Designing a minibinder against a bacterial peptidase M15A C-terminal domain-containing protein

Target sequence: MGNLSAHFSREEFACPCGCGLCEPKKELVDLLEEMRKTLGAPVRINSGLRCEAHNQAVGGKDSSAHLCGEAADVSAEGGEKLFSAARAGFLAGAKRIGIGKNFVHVDVSGALPSPRLWTY

Starting binder sequence: MPKPDFEEYFDEEEIELMEELLEKGDPEVEMMYIIMAAFMKLFKKSDDEKDKEDFQEIVKAFKKGMREELKA

Structure prediction before any mutation:
Amino acid sequence: MGNLSAHFSREEFACPCGCGLCEPKKELVDLLEEMRKTLGAPVRINSGLRCEAHNQAVGGKDSSAHLCGEAADVSAEGGEKLFSAARAGFLAGAKRIGIGKNFVHVDVSGALPSPRLWTY
Amino acid sequence: MPKPDFEEYFDEEEIELMEELLEKGDPEVEMMYIIMAAFMKLFKKSDDEKDKEDFQEIVKAFKKGMREELKA
Repeated sequence: MGNLSAHFSREEFACPCGCGLCEPKKELVDLLEEMRKTLGAPVRINSGLRCEAHNQAVGGKDSSAHLCGEAADVSAEGGEKLFSAARAGFLAGAKRIGIGKNFVHVDVSGALPSPRLWTY
Repeated sequence: MPKPDFEEYFDEEEIELMEELLEKGDPEVEMMYIIMAAFMKLFKKSDDEKDKEDFQEIVKAFKKGMREELKA
């Protein structure tokens, strides 16, 4: 039992810079819980909240959904996990999905173009 | 999804099954095709052995998903 939901805690979403940002939107946590249910396995969050300084340092866009707690990058090592994670995101209702070679970005942003699927 | 790039990974029977499922208009089948197209774009013609292995696993997962939809 996590401190945000059954399987997720604030620490998993924390900005790496140490600024204290760690509170994702409820809609994002609900999305990730639904993905976990579909996957039947733990979901690792590679990136959640980003402050402006950290977002800039990692090359994120000024309008990144990570800035407002609406996005998470889900770890997906290997092709089976990549396909499964992307499918789970769609089934859970993610508004926007980005596909990398070892992670899947999902977000619930209402302000950015939706629906959207892209590759890194 | 019968495109030149897919013939390397799917035999004629698999392509016919995929086309039959897609003609039914099932949203989950259409979603899986959209996802598969994105992975083909991301992994296109890579000589990297890890990329080749990952893409083979992606194709296998896609085929498994299509077979599950056939049973539904």

All structures and binding effects described here are predicted by computation, and none has been measured in a laboratory.

What does the substitution G65F do in the binder's third helix? The variant is predicted to bind better and becomes the baseline. Glycine makes no lasting contact, whereas phenylalanine brushes target F83 and R87, and several other contacts rearrange. Covering a little more surface may help, as may replacing a residue that tends to destabilize helices.

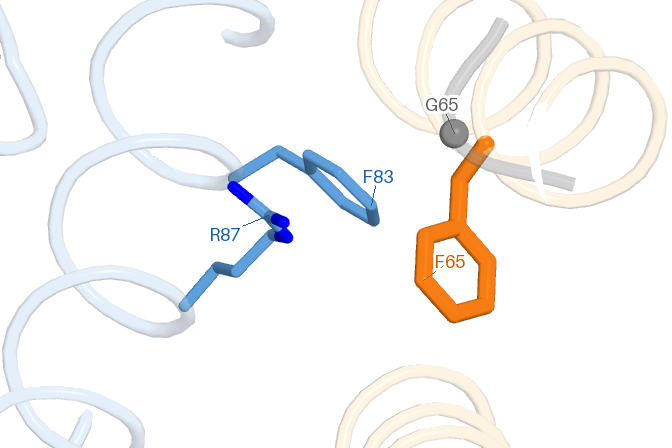
G65F near target F83 and R87, with the old side chain gray, the new one orange and target residues blue. Each close-up shows one of several predicted models, with close polar atoms joined by dashes; the description keeps to bonds found in a majority of the models.

How do L42R, F43I and E57R fare together? They rank far lower. In the baseline, binder L42 lies against target I99, G100, K101 and T119, F43 meets L82 and K101, and E57 hydrogen-bonds to the backbone of G79 and E80. The variant cannot be placed reliably, though an arginine beside the positive K101 is a plausible liability.

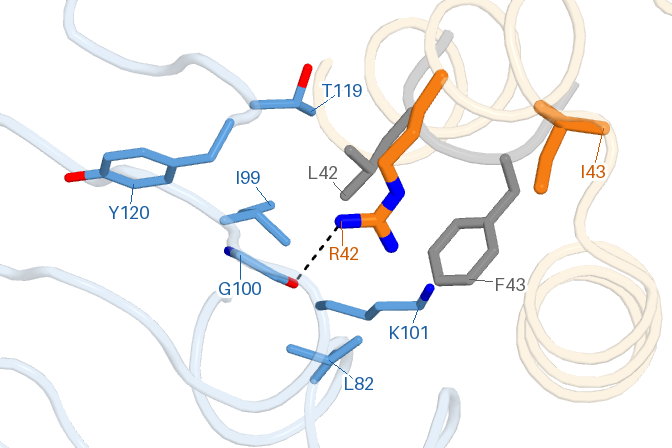
L42R and F43I with target L82, I99, G100, K101, T119 and Y120.

What follows from E28D, F39L and L42A? The modelled interaction gets much weaker. Binder D28 loses the glutamate's salt bridge to target R87 and its contact with L91. L39 only grazes L82, F83 and I99, and A42 retains just T119. All three side chains shrink, probably leaving gaps, but their effects cannot be separated.

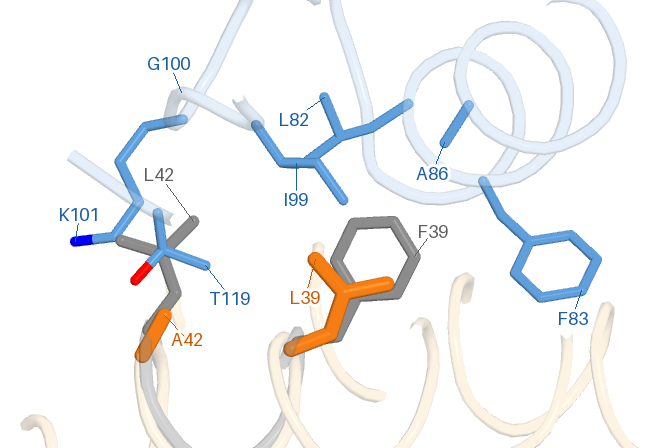
L42A and F39L with target L82, F83, I99, K101 and T119.

What about F43L alone? It is predicted to bind far worse. Leucine still touches target K101 but loses L82. Both side chains are hydrophobic, so the position appears to need the reach or flat shape of the ring.

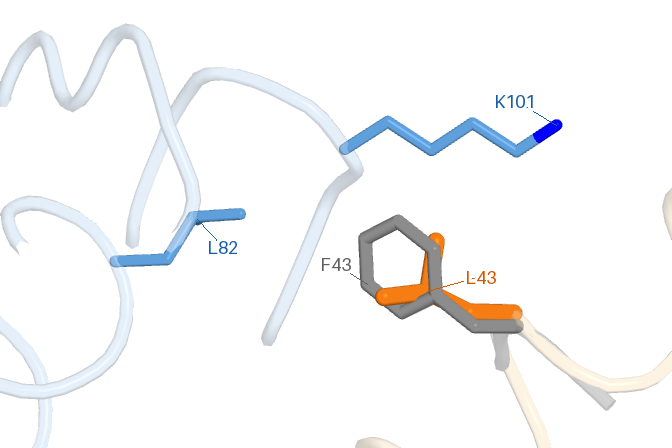
F43L with target L82 and K101.

Where does combining I35L, F39L and D51N lead? The variant ranks far lower, with no dependable model of the complex. Baseline I35 rests against target A86 and L117, F39 covers a hydrophobic patch, and D51 forms a salt bridge with K101. Reshaped hydrophobic side chains and the lost charge could each contribute.

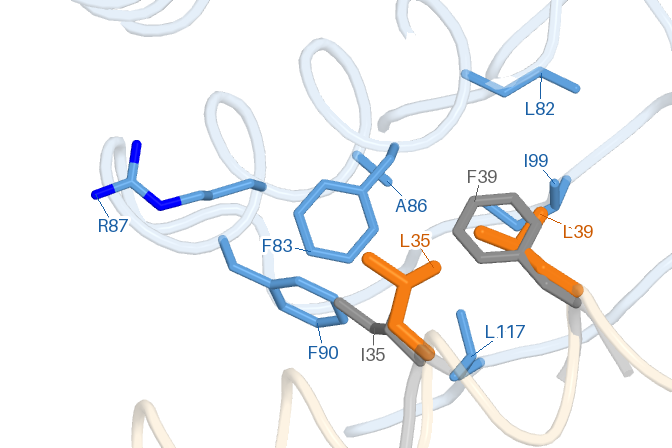
I35L and F39L with target L82, F83, A86, I99 and L117.

How does the binder respond to K3L, F39L and I58N? It is predicted to bind more weakly. Binder position 3 stays off the interface, and L39 loses target I99. Where I58 simply rests on G79, asparagine hydrogen-bonds to the backbone of G79, L82 and F83. These bonds apparently fail to offset the losses, which include contact between binder I35 and target L117.

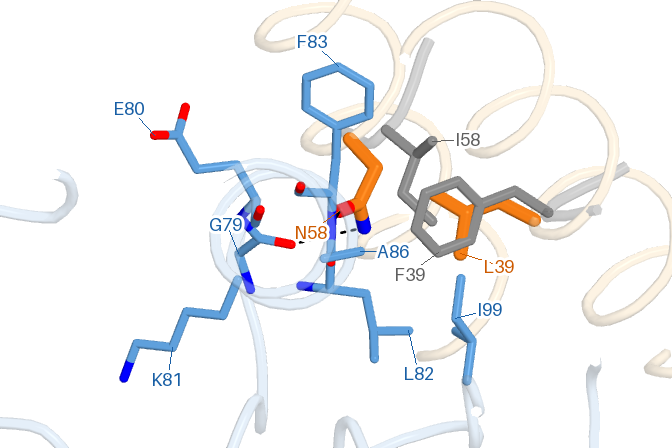
I58N and F39L with target G79, E80, L82, F83 and I99.

What is the effect of E28W, M31L and I35W? The modelled interaction becomes far weaker. Binder W35 adds target R87, F90 and I97 to the isoleucine's partners, while L31 keeps the methionine's contact with F90. W28 touches R87 but cannot form the salt bridge. Lost charge pairing or crowding may outweigh the wider contact.

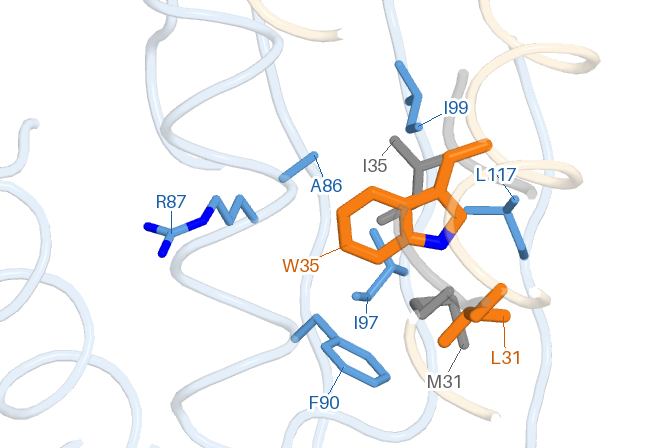
I35W and M31L with target A86, R87, F90, I97 and L117.

What comes of L42K, E57D and A72Q? This variant ranks lower. Binder K42 gains a hydrogen bond to the backbone of target Y120 but loses I99, and neighbouring F43 loses L82 and K101. D57 gives up the glutamate's backbone hydrogen bonds, and position 72 stays clear of the target. A charge among hydrophobic contacts is a likely cause, though it is not tested alone.

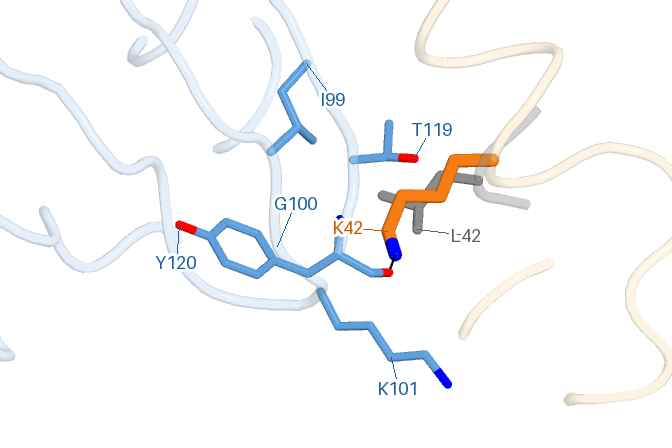
L42K with target I99, G100, K101, T119 and Y120.

And I35V with K50H and E57N? The variant is predicted to bind worse. The smaller valine only skims target A86 and L117, along with I99, suggesting a looser fit. Binder H50 loses the lysine's faint contact with E77, and N57 stays against G79 without the backbone hydrogen bonds.

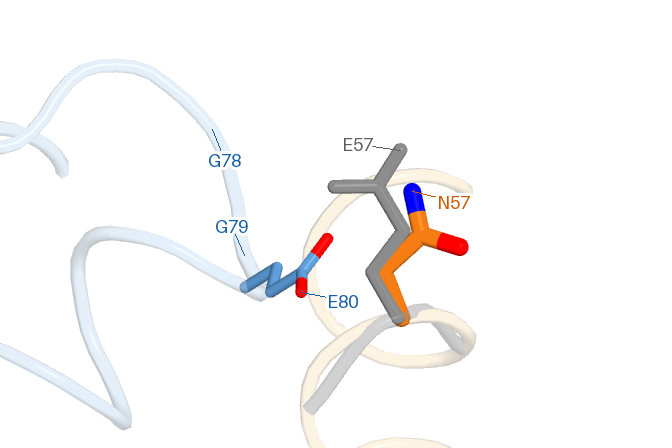
E57N with target G78, G79 and E80.

What happens with F39Q, D54Y and E57H? The variant ranks much lower, and its position on the target is uncertain. Glutamine is polar and probably suits L82, F83 and I99 on the target poorly. Tyrosine brings bulk where binder D54 sits close to target G78 and G79 and hydrogen-bonds to the latter's backbone. Histidine replaces another backbone-bonding residue.

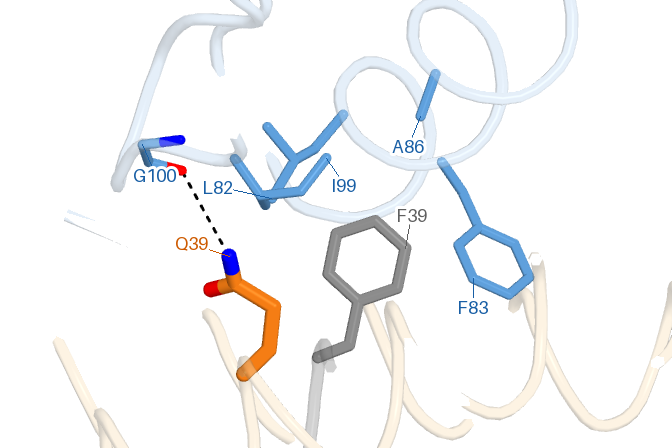
F39Q with target L82, F83, A86 and I99.

How does D54Y fare alongside F39M and F43V? Predicted binding is far worse, again without a trustworthy complex. Methionine and valine remain hydrophobic, but both rings that meet target L82 are gone. That may matter, although D54Y prevents a clean attribution.

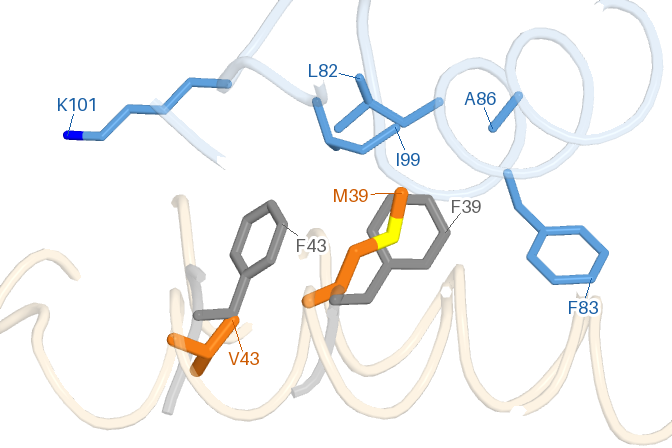
F39M and F43V with target L82, F83, I99 and K101.

What does I58F do by itself? The modelled interaction weakens greatly. The ring keeps the isoleucine's contact with target G79 and adds L82 and F83. However, binder F39 loses F83, and L42 loses I99 and G100, suggesting that the added bulk displaces these second-helix residues.

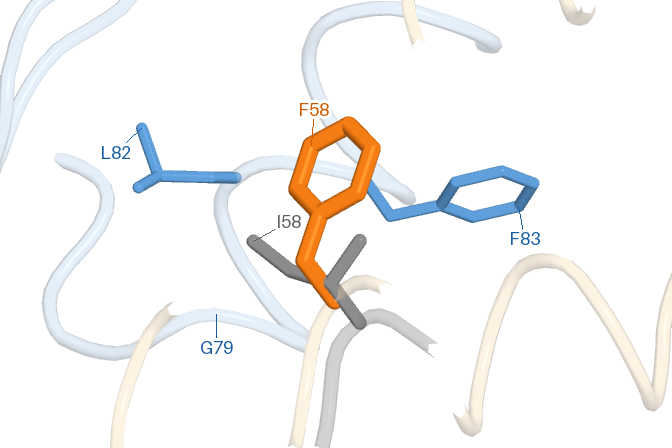
I58F with target G79, L82 and F83.

What happens when E57K reverses a charge? The variant ranks about the same, and the baseline stays. Lysine still lies against target G79 but lacks the hydrogen bonds to the G79 and E80 backbone, so those bonds seem dispensable.

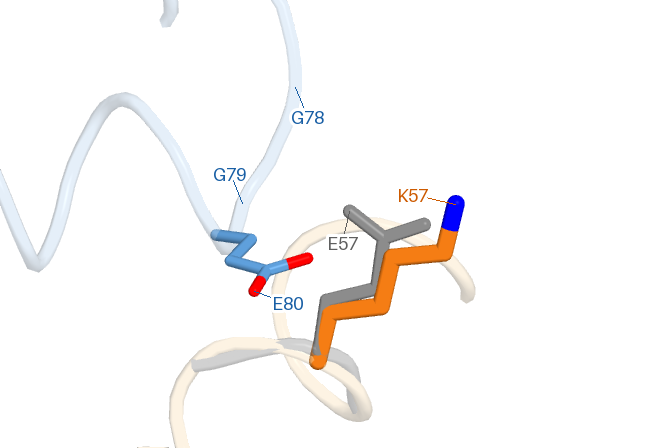
E57K with target G78, G79 and E80.

How do A38H, F55L and K60R compare with the baseline? The variant is predicted to bind more tightly, and all three substitutions are carried forward. Alanine only grazes target I99, L117 and T119, whereas histidine settles against the strand at L117, W118 and T119. Binder F39 also gains A86. Positions 55 and 60 have no stable target contact, making histidine the likeliest contributor, though it is not isolated.

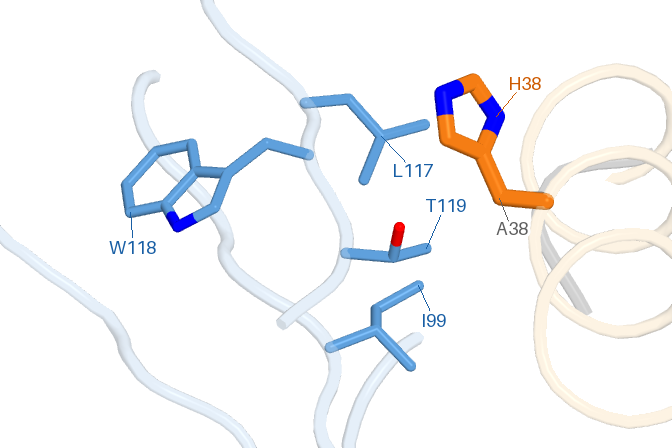
A38H with target I99, L117, W118 and T119.

What about K64R? Predicted binding is essentially unchanged, and the substitution is not kept. Arginine forms a salt bridge with target E80, where lysine has no persistent contact. Such a pair may gain little if water competes for both charges.

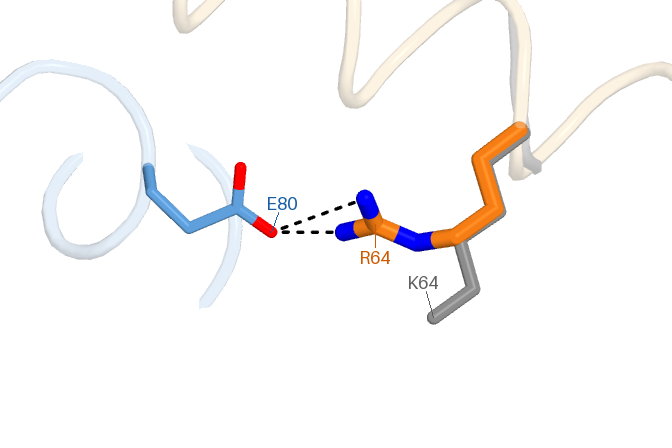
K64R with target E80.

How does I58N behave on its own? It ranks far lower. Asparagine hydrogen-bonds to the backbone of target G79, where isoleucine makes a nonpolar contact, but binder H38 loses W118 and F39 loses F83 and A86. Together with I58F, this suggests that isoleucine's size and hydrophobicity help seat the second helix.

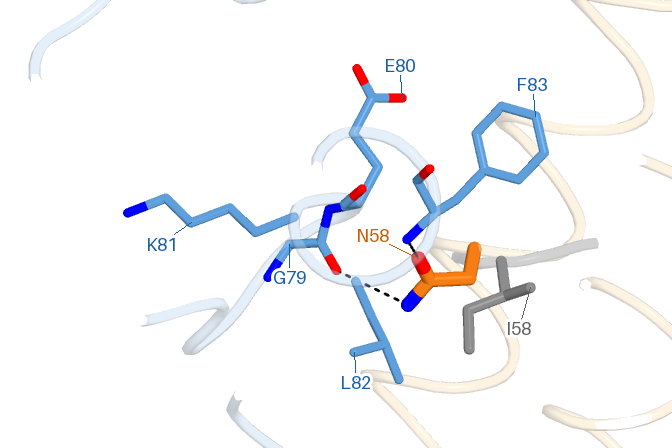
I58N with target G79, E80, L82 and F83.

What do M1S, M40I and E57D produce? The modelled interaction gets stronger, and all three are kept. Binder positions 1 and 40 make no lasting target contact, and D57 rests on target G79 without the glutamate's hydrogen bonds. The contacts do not explain the gain, and E57D also appears in an earlier, lower-ranking variant.

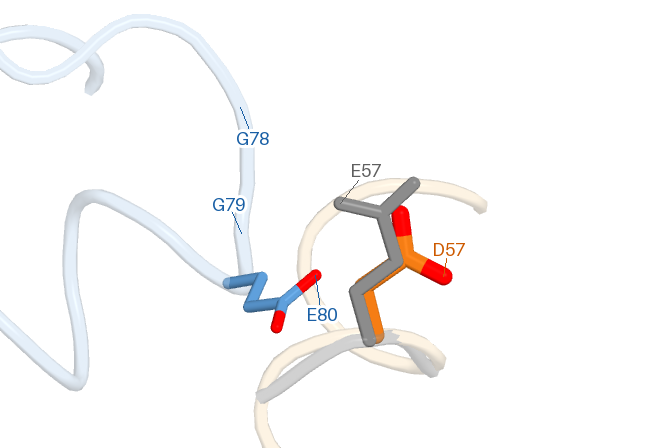
E57D with target G78, G79 and E80.

This last variant is the best overall. It carries M1S, A38H, M40I, F55L, E57D, K60R and G65F, ranks far above the starting binder, and has a confidently predicted interface.

Final binder sequence: SPKPDFEEYFDEEEIELMEELLEKGDPEVEMMYIIMAHFIKLFKKSDDEKDKEDLQDIVRAFKKFMREELKA

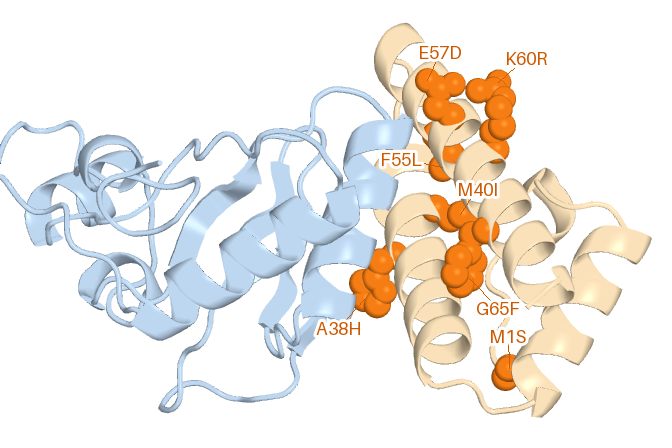
The final complex, with the target pale blue, the binder pale orange and side chains that differ from the start as orange spheres.

What does this target want from a binder? The predictions favor a closely fitted hydrophobic core: binder I35 against target A86 and L117, F39 over L82, F83, A86 and I99, L42 along I99 to K101, F43 at L82 and K101, and I58 against G79. The evidence is clearest for the ring at 43 and isoleucine at 58, since the other core positions change only in combinations. Histidine at 38, against the target's L117 to T119 strand, and phenylalanine at 65, beside F83, both belong to higher-ranking variants.

Around that core, the predictions favor keeping acidic binder residues E28 and D51 opposite target R87 and K101, and the compact D54 beside G78 and G79, though none is tested alone. Binder positions 57 and 64 appear more tolerant. The predictions argue against shrinking the core side chains, making them polar or charged, or adding bulk at 58. An extra hydrogen bond or salt bridge does not by itself improve predicted binding.